# Refining a minibinder against a phage head-tail adaptor

Target sequence: MKLAISRLNHLIDFGVTEQVDTGTIDGTTAQFVSKQRLHCAFYQRSQSQQYSLLGTKLEDTIVVAVRSQYHVDKSMLAQIDGDVDVTYRIVAISRDDSHSLQRYDLITLKDVTKGDE

Starting binder: SIERYLLEDLDYLVARQRRAREKVEEARRNGDYELLAAYLTELQFVQDQFYSVMEEARELADSEEERETLEYYEQQMEEEIEKLQ

Computed backbone of the complex, before any changes:
Amino acid sequence: MKLAISRLNHLIDFGVTEQVDTGTIDGTTAQFVSKQRLHCAFYQRSQSQQYSLLGTKLEDTIVVAVRSQYHVDKSMLAQIDGDVDVTYRIVAISRDDSHSLQRYDLITLKDVTKGDE
Amino acid sequence: SIERYLLEDLDYLVARQRRAREKVEEARRNGDYELLAAYLTELQFVQDQFYSVMEEARELADSEEERETLEYYEQQMEEEIEKLQ
């Protein structure tokens, strides 16, 4: 059986960083603003996939699955489960364009919160 | 008997494996390591889905014809996997 919908037990927000007026003398501050929220499941890579990434800057990428019926804009940033301390960018989206009732897109995310790798 | 949607899923997943392999080869030629990593992950995901569908289809198969059809799809997937290297 394909990935079951019940395993989509996490939330991912896709959005942008906007300058938001604080209403104070500080002026504006950069904040993540969610534009789309979807259920997702984490997808774990195999050992052979991990060997392919070893020693690259891609070691800190993760993969999530979302329902294919929703369109995700590749230019968006992402945060998962409301964790505002970690922001991801989208590396690639593998789209399921079948006619299956249970269709999932696979989204590869890279943590871009840390400037120091 | 095997439900029609399962056979359609198997056929689609073999085609998706082929397309993802071609993308891996292109990413390698271009030195695009971010896309290469993403497409290698797609290959694993497609294979996982294929064998999950295959397992379900085998439980429903109740004739030699149906089992031969499943062997055909499994052979097609294995051939695509071997082409990767």
């Amino acid at each position: 059986m394909k990935l079951a919908i019940s395993r989509l037990n996490h939330l991912i927000d896709f959005g942008v960083t906007e300058q938001v007026d604080t209403g104070t003398i500080d002026g504006t501050t950069a904040q993540f603003v969610s534009k789309q929220r979807l259920h997702c499941a984490f997808y774990q890579r195999s050992q052979s996939q991990q060997y392919s990434l070893l020693g690259t800057k891609l070691e800190d990428t993760i993969v999530v699955a979302v329902r294919s019926q929703y369109h995700v804009d590749k230019s968006m940033l992402a945060q998962i489960d409301g964790d505002v301390d970690v922001t991801y960018r989208i590396v690639a989206i593998s789209r399921d364009d079948s006619h299956s009732l249970q269709r999932y897109d696979l989204i590869t995310l890279k943590d871009v919160t840390k400037g120091d790798e | 008997s095997i439900e029609r949607y399962l056979l359609e899923d198997l056929d689609y997943l073999v085609a998706r494996q082929r397309r993802a392999r071609e993308k891996v080869e292109e990413a390698r030629r271009n030195g695009d390591y971010e896309l290469l990593a993403a497409y290698l992950t797609e290959l694993q995901f497609v294979q996982d889905q294929f064998y999950s569908v295959m397992e379900e289809a085998r439980e429903l198969a109740d004739s030699e014809e149906e089992r031969e059809t499943l062997e055909y799809y499994e052979q097609q997937m294995e051939e695509e996997i071997e082409k990767l290297q």

All structures and binding effects here are computed rather than measured, and the predictions may be mistaken.

## Round 1

Problem: The binder's Asp9, on helix 1, forms a salt bridge with target Lys2. Is the interaction likely to be reinforced by glycine in place of Asp9?

Solution: No, it is predicted to be undermined. Gly9 only grazes target Leu101, and binder Tyr12 loses its hold on target Asp97, although binder Phe45 gains packing. Losing the charge pair and loosening the helix may both contribute. The starting design remains the reference.

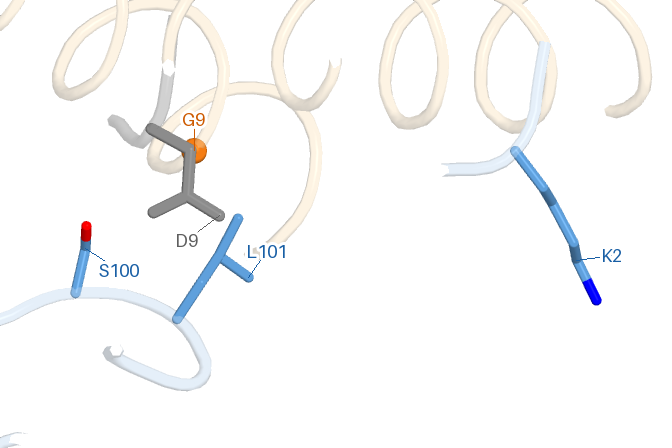
Glycine (orange) in place of Asp9 (gray), with target Lys2, Ser100 and Leu101 (blue). The close-ups each come from a single predicted structure, whose polar contacts are dashed; the text counts only contacts that most of the models share.

## Round 2

Problem: Binder Asp9 pairs with target Lys2, Ala38 rests against target Thr108, and Gln44 hydrogen-bonds to target Ser46. With valine in place of Asp9, tyrosine in place of Ala38 and glutamate in place of Gln44, would binding get stronger?

Solution: No, predicted binding weakens greatly. No reliable bound arrangement emerges, so the effects of altered charge and added bulk cannot be separated. The reference stays.

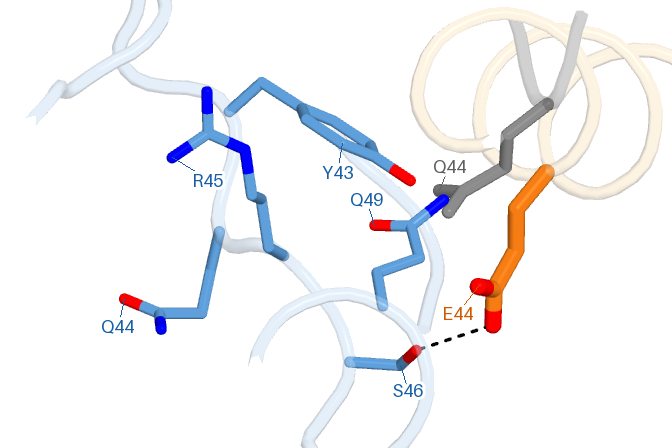
Glutamate in place of binder Gln44, with target Tyr43, Arg45 and Ser46.

## Round 3

Problem: Binder Glu34, on helix 2, touches target Leu58 and forms a salt bridge with target Arg89. Assess whether methionine in place of Glu34 damages binding.

Solution: It doesn't; modelled binding is stable. Met34 lies against target Leu58 and Val91, so nonpolar contact may compensate for the missing salt bridge. The substitution is not kept.

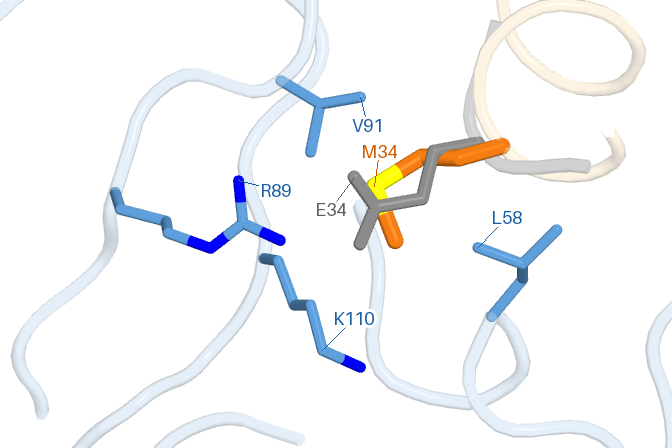
Methionine in place of Glu34, with target Leu58, Arg89 and Val91.

## Round 4

Problem: Binder Leu40 hydrogen-bonds through its backbone to target Gln49. Binder Ser52 hydrogen-bonds to target Met1, which binder Glu56 brushes. Explain what glutamate in place of Leu40, valine in place of Ser52 and aspartate in place of Glu56 do to binding.

Solution: They leave predicted binding about unchanged. Glu40 skims target Gln49, Val52 meets target Lys2, and Asp56 has no lasting partner. The binder shifts, losing hydrogen bonds from helix 1 while gaining contacts through its Ala37 and Phe45, perhaps an even trade. The reference stands.

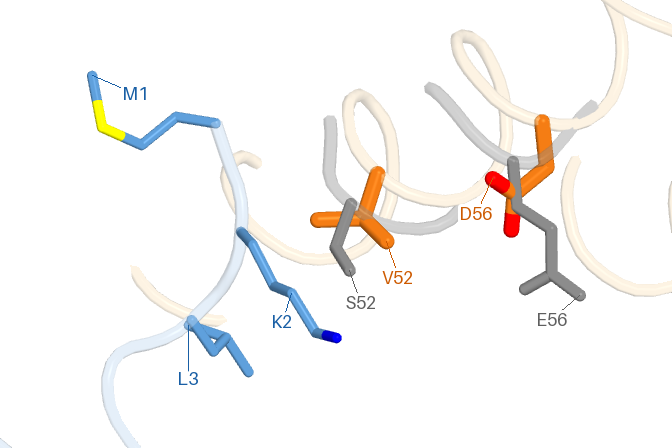
Valine in place of Ser52 and aspartate in place of Glu56, with target Met1, Lys2 and Leu3.

## Round 5

Problem: Binder Gln44 sits against target Ser46 and hydrogen-bonds to it. Is leucine in place of Gln44 likely to be harmful to binding?

Solution: Yes, it is expected to be harmful. Leu44 leans on target Gln49 instead, and binder Ser52 loses a hydrogen bond to target Met1. Leucine's side chain cannot hydrogen-bond, which probably suits this polar loop poorly. Glutamine stays.

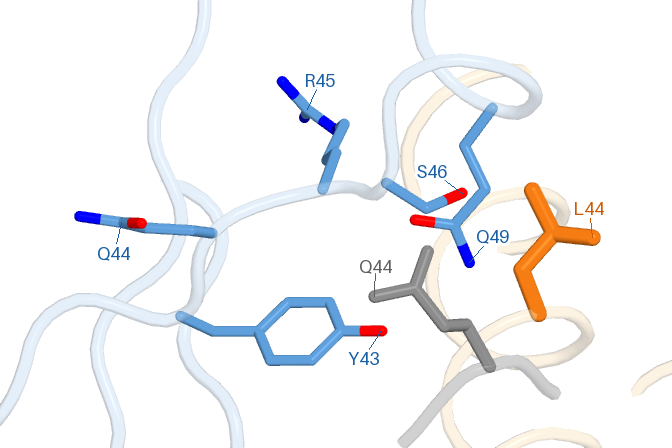
Leucine in place of binder Gln44, with target Tyr43, Ser46 and Gln49.

## Round 6

Problem: Binder Leu40 makes a backbone hydrogen bond to target Gln49. Say what glycine in place of Leu40 does to affinity.

Solution: It leaves computed affinity about the same. Gly40 makes only faint contact with target Gln49, suggesting that the leucine contributes little in this arrangement. The reference keeps Leu40.

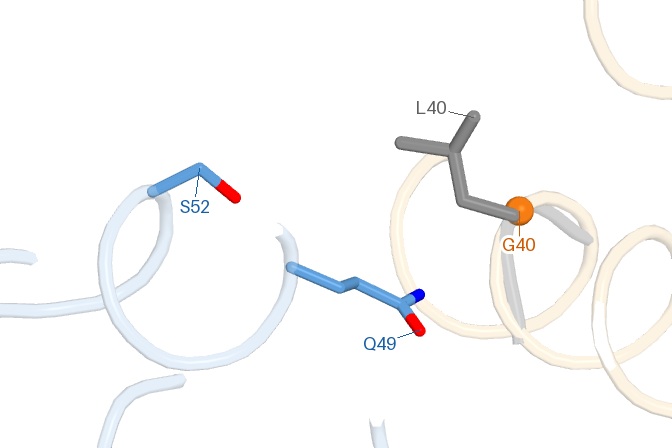
Glycine in place of Leu40, with target Gln49 and Ser52.

## Round 7

Problem: Binder Leu35 brushes target Val91 and Ala92, and binder Leu40 bonds to target Gln49. Binder Thr41 nestles against target Tyr43 and Val63 and hydrogen-bonds to target Arg45 and Gln49. Is the interaction likely to be reinforced by tryptophan in place of both Leu35 and Thr41, plus threonine in place of Leu40?

Solution: No, it is predicted to be severely undermined, and the binder cannot be placed reliably. Tryptophan may be too large for the site Thr41 fills, but no substitution is tested alone here. None is kept.

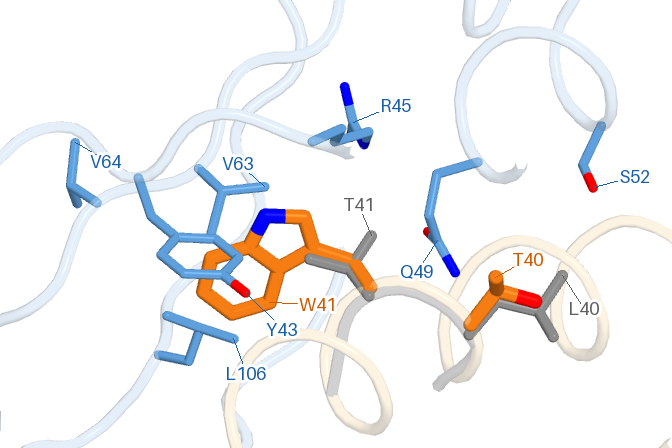
Tryptophan in place of Thr41 and threonine in place of Leu40, laid onto the reference pose with target Tyr43, Arg45, Gln49 and Val63.

## Round 8

Problem: Binder Arg16, on helix 1, hydrogen-bonds to target Ser94 and forms a salt bridge with target Asp96. If the binder carried methionine in place of Arg16, would binding get stronger?

Solution: No, modelled binding weakens sharply, leaving no trustworthy pose. Methionine is long but lacks arginine's charge and hydrogen-bond donors, which this acidic loop seems to need. Arg16 stays.

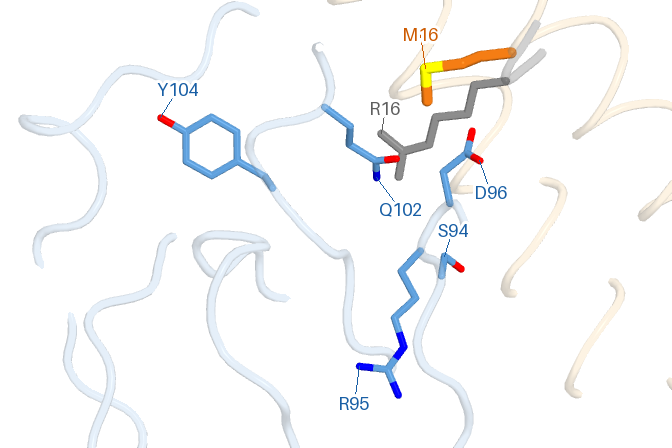
Methionine in place of Arg16, with target Ser94, Arg95 and Asp96.

## Round 9

Problem: Binder Ala37, on helix 2, rests on target Leu58. Assess whether serine in place of Ala37 damages binding.

Solution: It doesn't; predicted binding improves. Ser37 hydrogen-bonds to target Arg45 and Gln50, and binder Leu40 now meets target Leu53, while hydrogen bonds to target Gln49 disappear. The hydroxyl probably satisfies polar neighbours with little added bulk. This design becomes the reference.

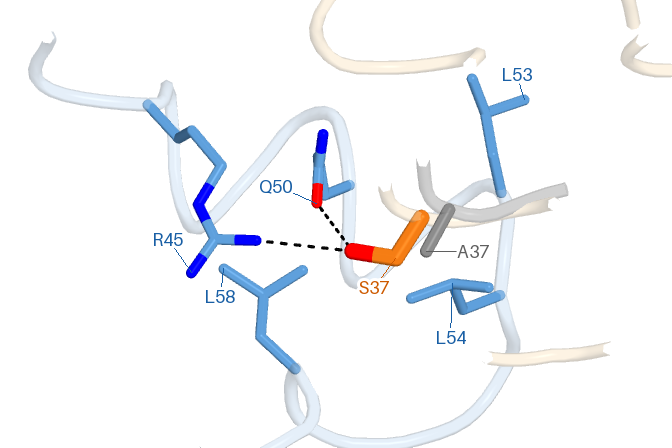
Serine in place of Ala37, with target Arg45, Gln50, Leu53 and Leu58.

## Round 10

Problem: Binder Ser37 and Thr41 both engage target Arg45 and Gln50, while binder Leu40 touches target Leu53. Explain what glutamate in place of Ser37, arginine in place of Leu40 and asparagine in place of Thr41 do to binding.

Solution: They greatly impair predicted binding, and no dependable complex forms. Larger or more polar side chains may disrupt this closely fitted patch, though the blame cannot be divided. The reference holds.

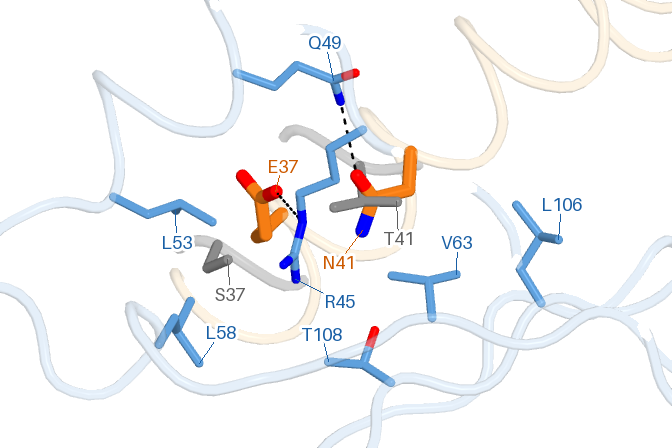
Asparagine in place of Thr41 and glutamate in place of Ser37, with target Arg45, Leu58 and Val63.

## Round 11

Problem: In the reference, binder Ser52 only grazes target Lys2. Is tyrosine in place of Ser52 likely to be harmful to binding?

Solution: Yes, harm is predicted. Tyr52 presses against target Lys2, but the binder shifts, losing a salt bridge to target Lys110 and packing with target Thr108 and Leu53. Accommodating the ring may displace the other end of helix 2. The substitution is dropped.

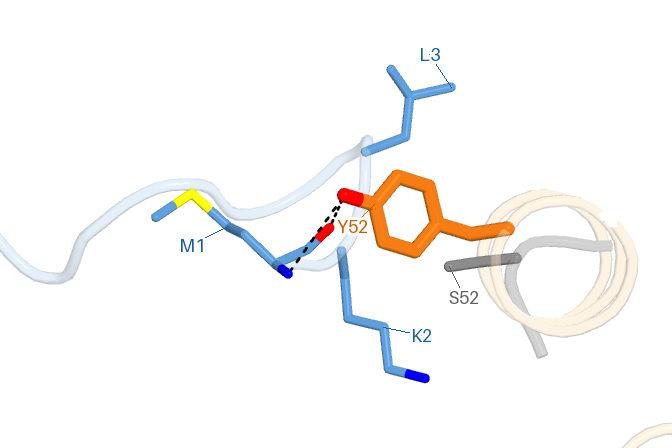
Tyrosine in place of Ser52, with target Met1, Lys2 and Leu3.

## Round 12

Problem: Binder Arg16 pairs with target Asp96, Glu42 hydrogen-bonds to target Ser94, and Phe45 lies against target Ile5, Tyr43 and Leu106. Say what leucine in place of Arg16, asparagine in place of Glu42 and methionine in place of Phe45 do to affinity.

Solution: They lower computed affinity steeply, and the binder's placement becomes uncertain. Round 8 suggests that losing Arg16 could suffice, so little can be concluded about the other two positions. The reference is unchanged.

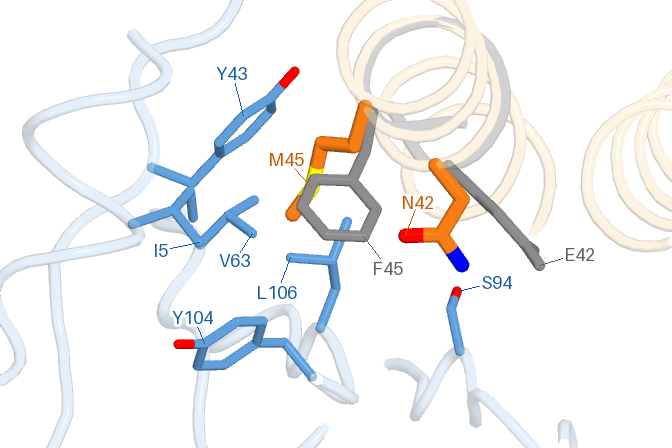
Methionine in place of Phe45 and asparagine in place of Glu42, laid onto the reference pose with target Ile5, Tyr43, Ser94 and Leu106.

## Round 13

Problem: On helix 2, binder Tyr33 brushes target Leu54, Gln47 has no steady partner, and Ser52 grazes target Lys2. Is the interaction likely to be reinforced by lysine in place of Tyr33, arginine in place of Gln47 and aspartate in place of Ser52?

Solution: Yes, it is predicted to be reinforced. Lys33 settles against target Leu54, Arg47 makes no lasting contact, and Asp52 skims target Met1 and Lys2. Binder Asp48 loses its hydrogen bond to target Tyr43. The lysine's packing or a negative charge near target Lys2 might help, but neither is isolated. All three enter the reference.

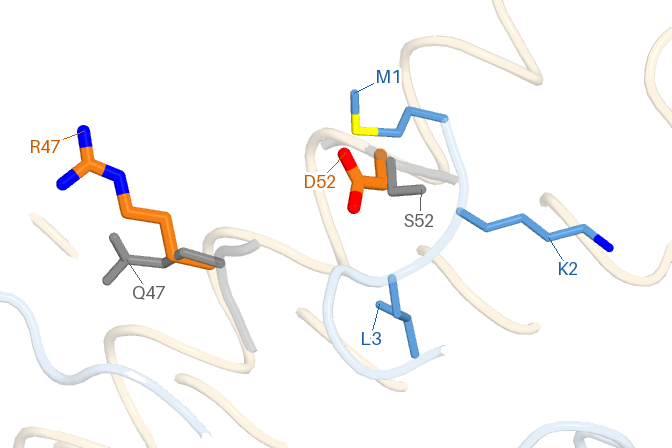
Aspartate in place of Ser52 and arginine in place of Gln47, with target Met1, Lys2 and Leu3.

## Round 14

Problem: Binder Gln49, on helix 2, now has no persistent contact with the target. If the binder carried arginine in place of Gln49, would binding get stronger?

Solution: Yes, it is expected to get stronger. Arg49 hydrogen-bonds to target Ser100, probably because the longer side chain can reach that loop. The substitution joins the reference.

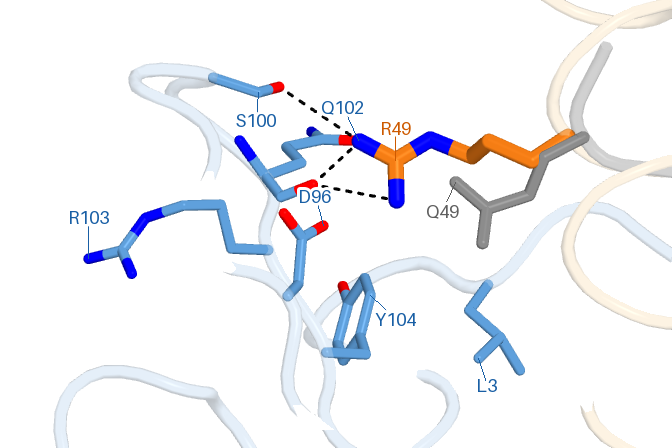
Arginine in place of binder Gln49, with target Asp96, Ser100 and Gln102.

## Round 15

Problem: Binder Lys33 lies against target Leu54. Assess whether valine in place of Lys33 damages binding.

Solution: It does; modelled binding suffers badly. Val33 touches target Leu58 instead, and binder Ser37 loses its hydrogen bonds to target Arg45 and Gln50. The short, branched side chain may seat this end of the helix differently. Lys33 stays.

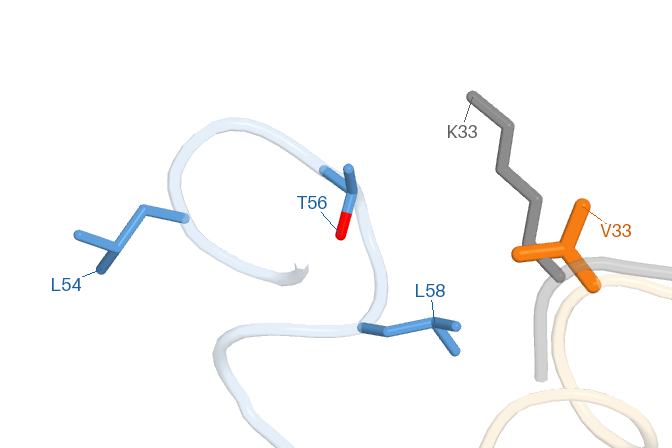
Valine in place of Lys33, with target Leu54, Thr56 and Leu58.

## Round 16

Problem: Binder Asp48, on helix 2, makes only glancing contact with target Met1 and Tyr43. Explain what leucine in place of Asp48 does to binding.

Solution: It severely impairs predicted binding. Leu48 hardly meets target Tyr43, and the binder moves, gaining hydrogen bonds to target His99 and Arg95 but losing contacts with target Gln50 and Leu54. The sparse local contacts do not explain the move. Asp48 is retained.

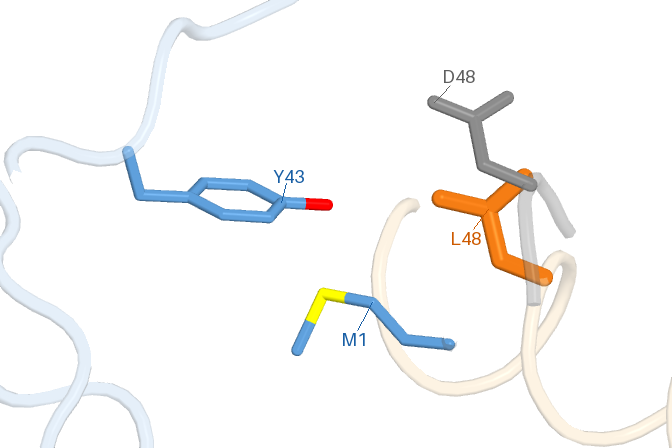
Leucine in place of Asp48, with target Met1 and Tyr43.

## Round 17

Problem: Binder Arg28, on helix 1, just reaches target Leu53. Is methionine in place of Arg28 likely to be harmful to binding?

Solution: No, it is predicted to be neutral. Met28 has no steady target contact, and binder Ser37 loses its packing against target Leu58. Position 28 is probably too peripheral to matter much. The reference stays.

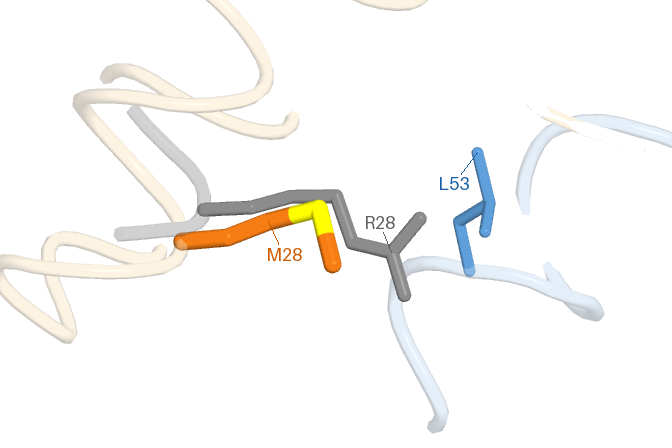
Methionine in place of Arg28, with target Leu53.

## What the target wants from a binder

The best design is the reference from round 14, predicted to bind far better than the start. It carries Lys33, Ser37, Arg47, Arg49 and Asp52.

Final binder: SIERYLLEDLDYLVARQRRAREKVEEARRNGDKELLSAYLTELQFVRDRFYDVMEEARELADSEEERETLEYYEQQMEEEIEKLQ

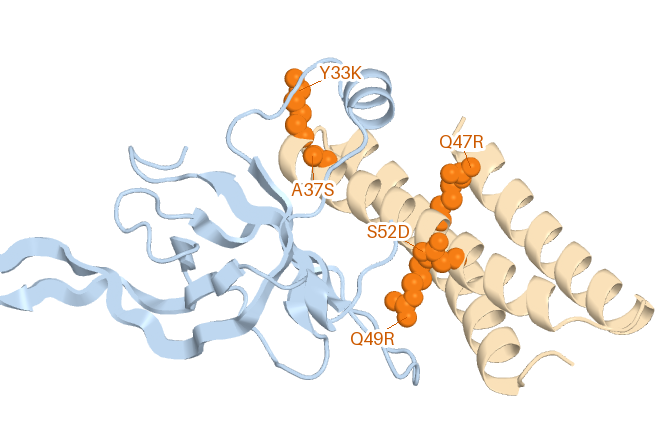
The final complex, with the target pale blue, the binder pale orange and side chains that differ from the start as orange spheres.

On helix 1, the predictions favor polar and charged partners for the target's loops. Chief among them is binder Arg16, facing target Ser94 and Asp96, alongside binder Tyr12 against target Asp97 and Ser98. Aspartate is preferred to glycine at position 9.

On helix 2, they favor a long side chain such as Lys33 against target Leu54, and small hydroxyl-bearing residues, Ser37 and Thr41, beside target Arg45 and Gln50. Farther along, they favor a hydrogen-bonding Gln44 at target Ser46, aspartate at position 48, and Arg49 reaching target Ser100. Binder Phe45 supplies aromatic packing against target Tyr43 and Leu106, and binder Glu42 bonds to target Ser94, though these two, like Thr41, are never changed alone.

The predictions disfavor removing the charge at binder position 16, valine at 33, leucine at 44 or 48, and tyrosine at 52. Bulk at 37, 38 or 41 also looks risky, on the evidence of combined substitutions only. Binder positions 28 and 34 appear more forgiving, as does 40 in the starting design.